Nanobody edits against the Streptomyces E9imm peptide

The target is the E9imm peptide from Streptomyces: MRPMEMSRAEAAALVQRIMDADYASKDEVDGWLGRLDRALACPSGHVSGLIFWPPERELSADEVVGQALAYRPIPLGGRAESETR

The starting binder is a nanobody, numbered sequentially rather than by an antibody scheme: EVQLVESGGGLVQPGGSLRLSCAASGFTSSILVMGWFRQAPGQEREFVALIRIKSGGTDYSDSAKGRFTISRDNAKNTVYLQMNSLKPEDTGVYFCAAAKRRYRLDKEEYYDYWGQGTQVTVSS

The two are predicted to dock like this:
Amino acid sequence: MRPMEMSRAEAAALVQRIMDADYASKDEVDGWLGRLDRALACPSGHVSGLIFWPPERELSADEVVGQALAYRPIPLGGRAESETR
Amino acid sequence: EVQLVESGGGLVQPGGSLRLSCAASGFTSSILVMGWFRQAPGQEREFVALIRIKSGGTDYSDSAKGRFTISRDNAKNTVYLQMNSLKPEDTGVYFCAAAKRRYRLDKEEYYDYWGQGTQVTVSS
């Protein structure tokens, strides 16, 4: 049995652990980042970018999750992002 | 403000061992990771090992794996690098480093604090 997704609070807690370097290895944190991208419906590497290469200032864990949940793909041909998929 | 002081360097024969120490002082509560880098003459500084303060998790460079061990004492103020089976290629200045920023940490550009370095020479 596997969880299908994580709650917003669970995602924020996992992001905070990444920010605190509270993981055992590179492989572990890479796995957590992949889980977050999938759970928050983001492209591969998006959550990692928000945590490690924020464009303006460092974000809190809650801000990272909030910005990840607000992600919108750029529409092709001017369509809204959800209409064609 | 964090200060890092390395000790334990010296001259050792090939196959020998050394234990480096790094004492951290000052405002250390924000440190996420401590690590070791080294620099041979004419070379760029290269990653050797790191330890994550909260988890105790470690990572090593390929050249260090199996020969070097990074560890931390229970007081959390001193980090060690046990170096075994030393080779002439291990000769260089060894630097302790500490990071408070949230980056992937096998690159020197992500460390905020640096020691003065301690010389390790592996030669007969």

All structures and binding outcomes here are computed predictions, not measurements.

1. Binder Lys100 and Leu105, both in CDR3, have no stable contact with the target, so what does p.Lys100Val + p.Leu105Tyr do? The pair is predicted to be helpful, and this mutant becomes the current lead. Neither new residue makes a lasting contact. Binder Arg104 now rests on target Phe52, while binder Arg52 loses a backbone hydrogen bond to target Ala24 and binder Arg102 loses a salt bridge to target Glu58. These shifts do not clearly explain the gain, and neither edit can be credited alone.

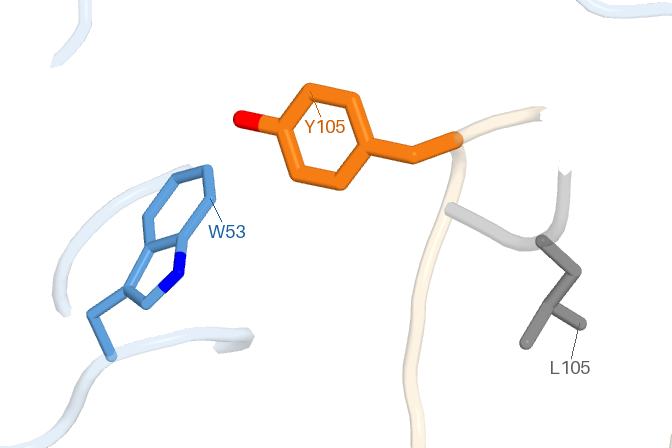
The p.Leu105Tyr edit is shown with target Trp53, with the old side chain in gray, the new one in orange and the target in blue. The close-ups each come from a single predicted structure, whose polar contacts are dashed; a bond that most other predictions lack is treated as absent in the text.

2. What follows from p.Arg104Gly, which removes a CDR3 side chain that pairs with target Asp30 and lies against target Phe52? The result is a predicted loss, and the edit is dropped. Glycine keeps neither contact, and binder Arg102 also leaves target Phe52, although binder Arg52 regains its hydrogen bond. Arginine probably anchors CDR3 to these helical residues through both its charge and its length.

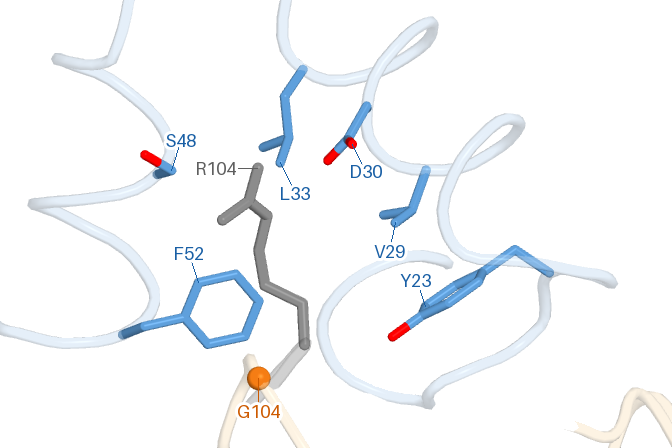
The p.Arg104Gly edit is shown with target residues including Asp30 and Phe52.

3. In CDR2, Ser55 touches target Asp22 and Tyr23 and hydrogen-bonds to the latter's backbone, while binder Gly57 grazes target Tyr23 and Ala24. How does p.Ser55Asp + p.Gly57Lys fare? It is predicted to be very harmful, so the current lead stands. The mutant has no reliably modelled pose. Aspartate may repel target Asp22, or lysine may crowd the target loop, but the effects cannot be separated.

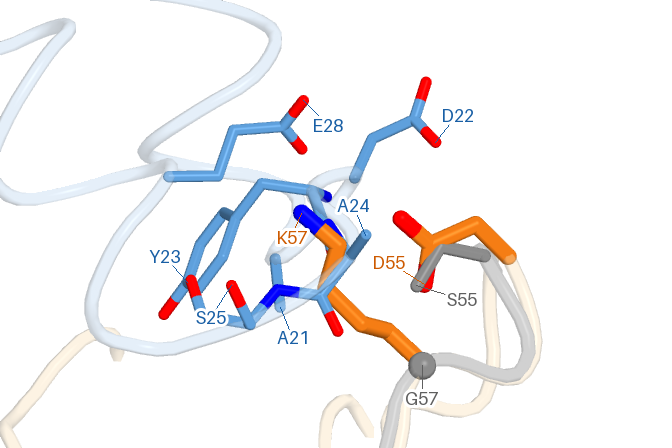
The edits p.Ser55Asp + p.Gly57Lys are overlaid on the earlier pose, with target Ala21 to Ser25 and Glu28.

4. Binder Arg52 in CDR2 lies against target loop residues Ala21, Tyr23 and Ser25. What comes of p.Arg52Tyr? It brings a predicted gain and is carried forward. The tyrosine covers target Tyr23, Ala24 and Ser25. Binder Arg102 picks up target Ile51, while binder Ser55 loses its packing against target Asp22 and Tyr23. A flat ring plausibly fits this uncharged stretch better than a flexible, charged chain.

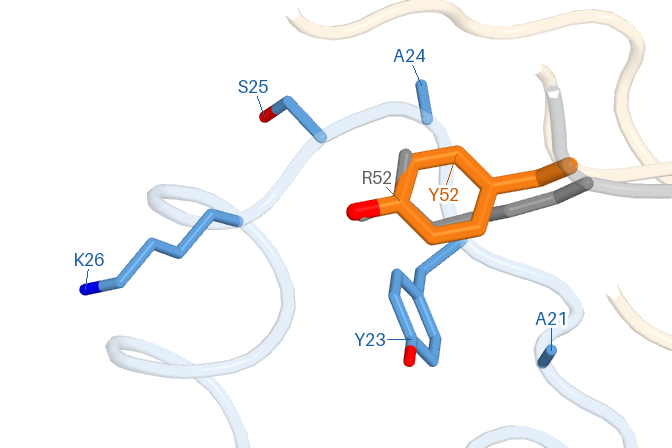
The p.Arg52Tyr edit is shown with target Ala21 and Tyr23 to Lys26.

5. Binder Asp59 in CDR2 contacts target Ser25 and Lys26, hydrogen-bonding to the lysine's backbone, whereas binder Tyr103 in CDR3 only brushes target Tyr23, Phe52 and Trp53. What is the effect of p.Asp59Thr + p.Tyr103Val? A large predicted loss leaves the current lead in place. Threonine holds none of the aspartate's contacts, and valine remains marginal. Losing the hydrogen bond and a negative charge near target Lys26 is a likely cause, though valine may contribute.

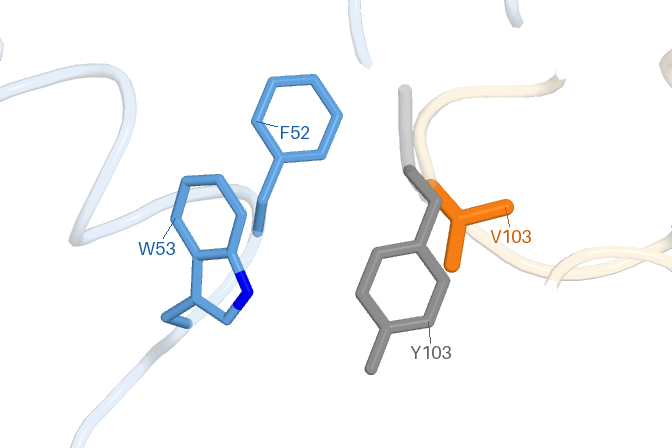
The p.Tyr103Val edit is shown with target Phe52 and Trp53.

6. Binder Gly57 now just skims target Ala24, so how does p.Gly57Ser turn out? This small addition is predicted to be very harmful and is discarded. No dependable pose emerges. CDR2 may lack room for a side chain here, or may need a backbone shape that glycine adopts most easily; either would also fit the earlier mutant with lysine.

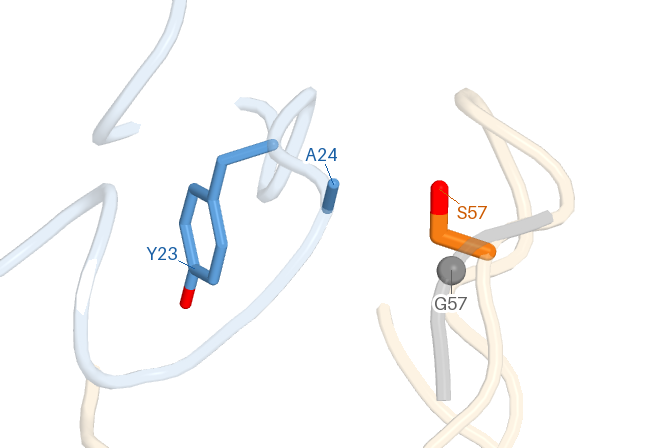
The p.Gly57Ser edit is shown with target Tyr23 and Ala24.

7. What happens when p.Tyr52Gln replaces the binder ring lying across target Tyr23, Ala24 and Ser25? The predicted loss is large, and tyrosine stays. The binder can no longer be placed with confidence, which suggests that a flexible amide cannot supply the ring's broad packing surface.

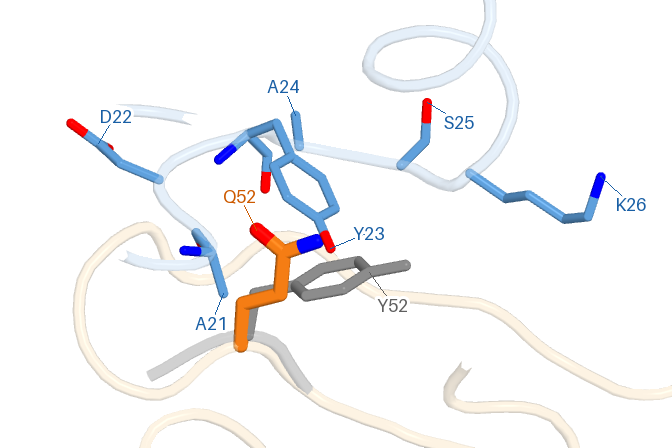
The p.Tyr52Gln edit is overlaid on the earlier pose, with target Ala21 to Lys26.

8. Binder Asp106 in CDR3 has no persistent partner on the target. What does p.Asp106Phe do? It is predicted to be helpful and joins the current lead. The phenylalanine settles against target Lys26. Lysine has a long hydrocarbon stem beneath its charged tip, which probably gives the ring a nonpolar surface to cover.

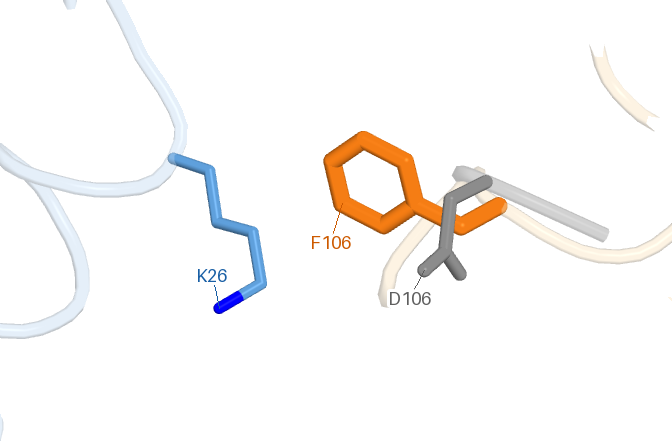
The p.Asp106Phe edit is shown with target Lys26.

9. Binder Tyr103 makes only glancing contact with target Tyr23 and Phe52. How does p.Tyr103Gly compare? It gives a large predicted gain and is kept. Glycine itself hardly meets the target, but binder Leu32 in CDR1 and Tyr105 now both reach target Ala21, and binder Ser55 rests on target Ala24. Removing a bulky, little-used ring may let the surrounding loops sit closer.

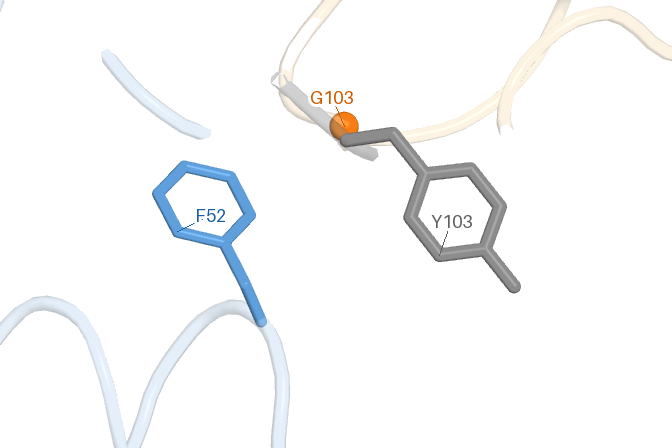
The p.Tyr103Gly edit is shown with target Phe52.

10. Binder Tyr52 covers target Tyr23 to Ser25 and now also hydrogen-bonds to the backbone of target Lys26. What does p.Tyr52Trp bring? It is predicted to be very harmful and is not adopted. Tryptophan spreads over target Ala21 and Tyr23 to Lys26 and hydrogen-bonds to Tyr23, but the backbone bond disappears. Binder Asp59 also stops packing against target Lys26, and binder Tyr105 leaves target Ala21. The larger ring seems to make its contacts at its neighbours' expense.

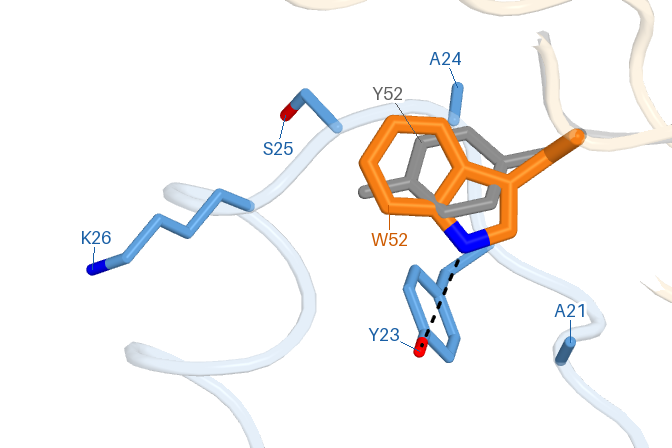
The p.Tyr52Trp edit is shown with target Ala21 and Tyr23 to Lys26.

11. With binder Tyr105 resting on target Ala21, what is the result of p.Tyr105Ile? There is a large predicted loss, so the current lead is unchanged. Isoleucine only grazes target Tyr23, and packing is also lost between binder Leu32 and target Ala21 and between binder Asp59 and target Lys26. The shorter, branched side chain probably cannot reach across the same gap, loosening nearby contacts.

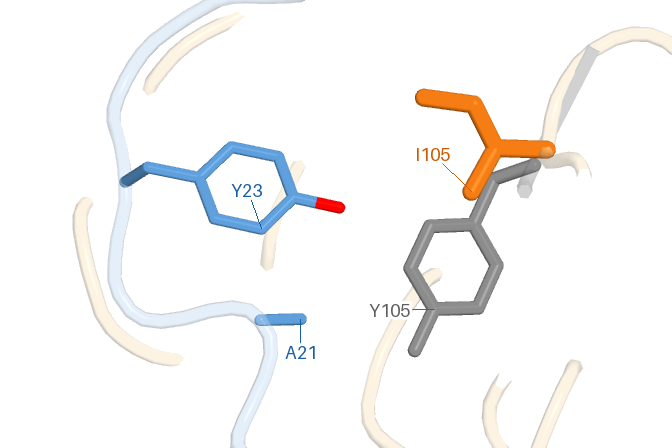
The p.Tyr105Ile edit is shown with target Ala21 and Tyr23.

12. Binder Tyr52 holds target Tyr23 to Lys26, while binder Arg104 pairs with target Asp30 and lies on Phe52 and Trp53, close to the like charge of Lys26. How does p.Tyr52Gln + p.Arg104Trp fare? The mutant is predicted to be very harmful and is set aside. It yields no trustworthy pose. Glutamine alone gives a similar result in mutant 7, so little can be inferred about the tryptophan.

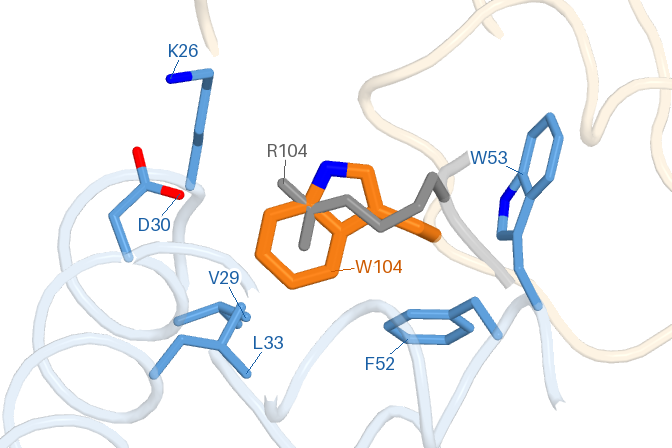
The p.Arg104Trp edit is shown with target residues including Lys26, Asp30, Phe52 and Trp53.

13. Binder Ser55 bonds to the backbone of target Tyr23 and touches Ala24. In CDR3, Arg102 contacts target Met19, Ile51, Phe52 and Glu58 and hydrogen-bonds to the backbone of Leu59. What follows from p.Ser55Phe + p.Arg102Asp? A large predicted loss rules the pair out. With the pose uncertain, the reasons are tentative: phenylalanine may crowd the target loop, while aspartate lacks arginine's reach and could repel target Glu58.

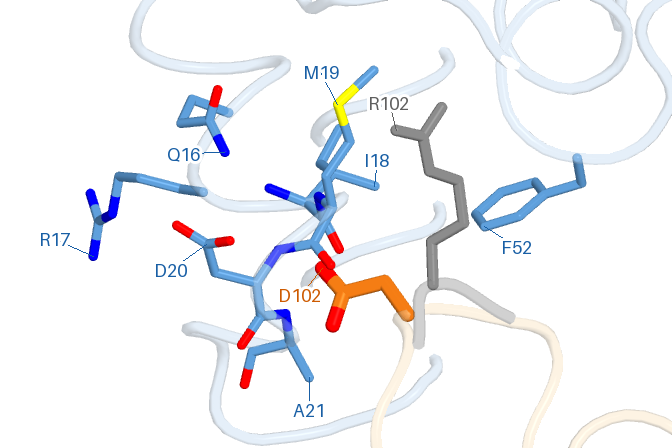
The p.Arg102Asp edit is overlaid on the earlier pose, with target Gln16 to Ala21 and Phe52.

14. What does p.Arg104Gly do in the current lead, where the arginine engages target Asp30, Phe52 and Trp53 but sits near positively charged Lys26? Again it is predicted to be harmful, and arginine is retained. Glycine makes no stable contact, so the salt bridge and packing appear to outweigh any repulsion.

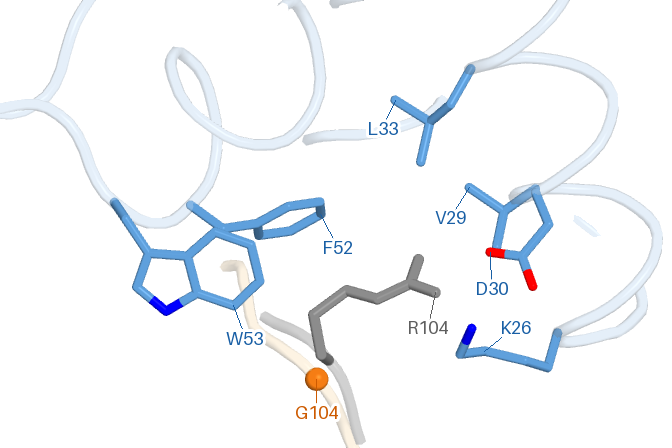
The p.Arg104Gly edit is shown with target residues including Lys26, Asp30, Phe52 and Trp53.

15. Binder Lys54 in CDR2 leans on target Asp22. How does p.Lys54Arg compare? It is predicted to be harmless but no real improvement, so lysine stays. Arginine keeps the contact and adds a salt bridge to the same aspartate. The cost of stripping water from both charges may cancel their attraction.

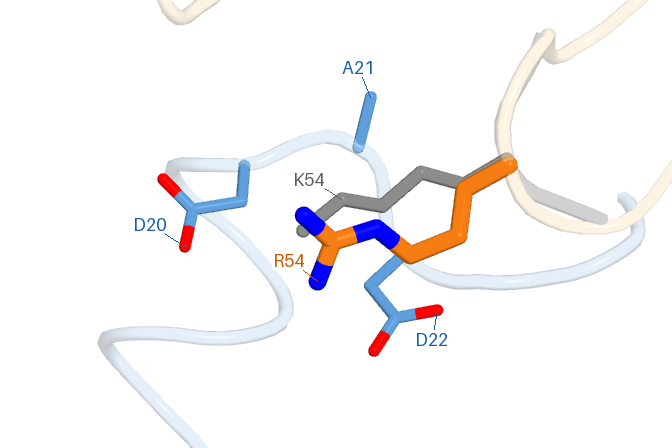
The p.Lys54Arg edit is shown with target Asp20, Ala21 and Asp22.

16. Binder Tyr52 spans target Tyr23 to Lys26, and binder Gly103 lightly brushes target Tyr23 and Phe52. What comes of p.Tyr52Ser + p.Gly103Trp? The predicted loss is large, and neither edit is kept. No convincing pose is found. Serine removes a useful ring and tryptophan restores bulk where glycine is favored, so either could be responsible.

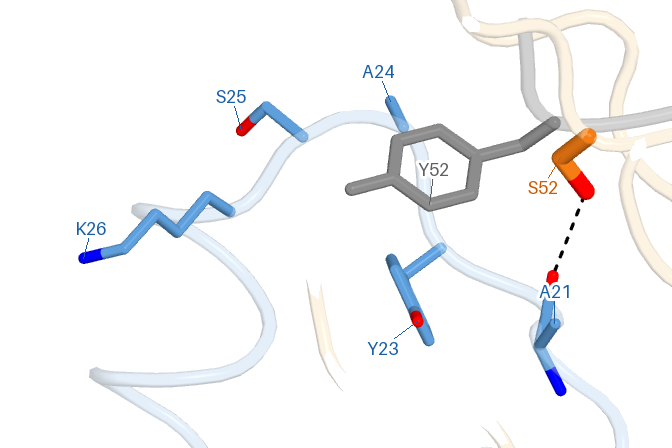
The p.Tyr52Ser edit is shown with target Ala21 and Tyr23 to Lys26.

The best design overall, a large predicted gain over the start, carries p.Arg52Tyr + p.Lys100Val + p.Tyr103Gly + p.Leu105Tyr + p.Asp106Phe: EVQLVESGGGLVQPGGSLRLSCAASGFTSSILVMGWFRQAPGQEREFVALIYIKSGGTDYSDSAKGRFTISRDNAKNTVYLQMNSLKPEDTGVYFCAAAVRRGRYFKEEYYDYWGQGTQVTVSS

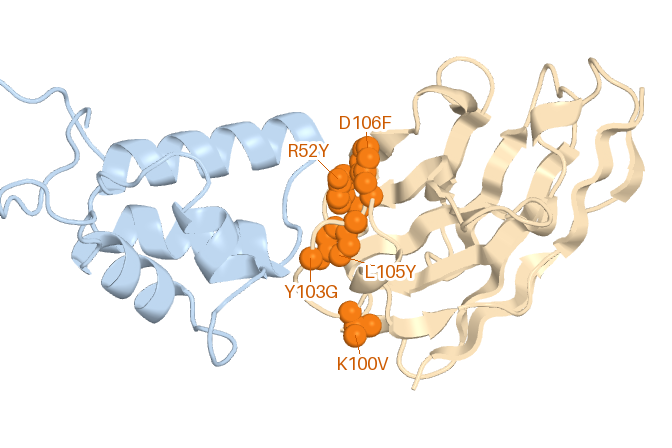
The whole final complex is shown with the target in pale blue, the binder in pale orange and the side chains that differ from the start as orange spheres.

The predictions favor a binder that grips target Ala21 to Lys26 with well-fitted rings: binder Tyr52 along the loop, Tyr105 on the alanine and Phe106 on the lysine. Binder Ser55 and Asp59 add hydrogen bonds to the target backbone, though neither is tested alone, and either lysine or arginine suits binder position 54 beside target Asp22. Around target Phe52, the favored design uses long, positive side chains, with binder Arg104 reaching target Asp30 and binder Arg102, tested only in a pair, lying by target Glu58.

The predictions also favor glycine at binder positions 57 and 103. They argue against adding bulk there, replacing Tyr52 with a smaller polar residue or a larger ring, trading Tyr105 for isoleucine, or removing the side chain of Arg104.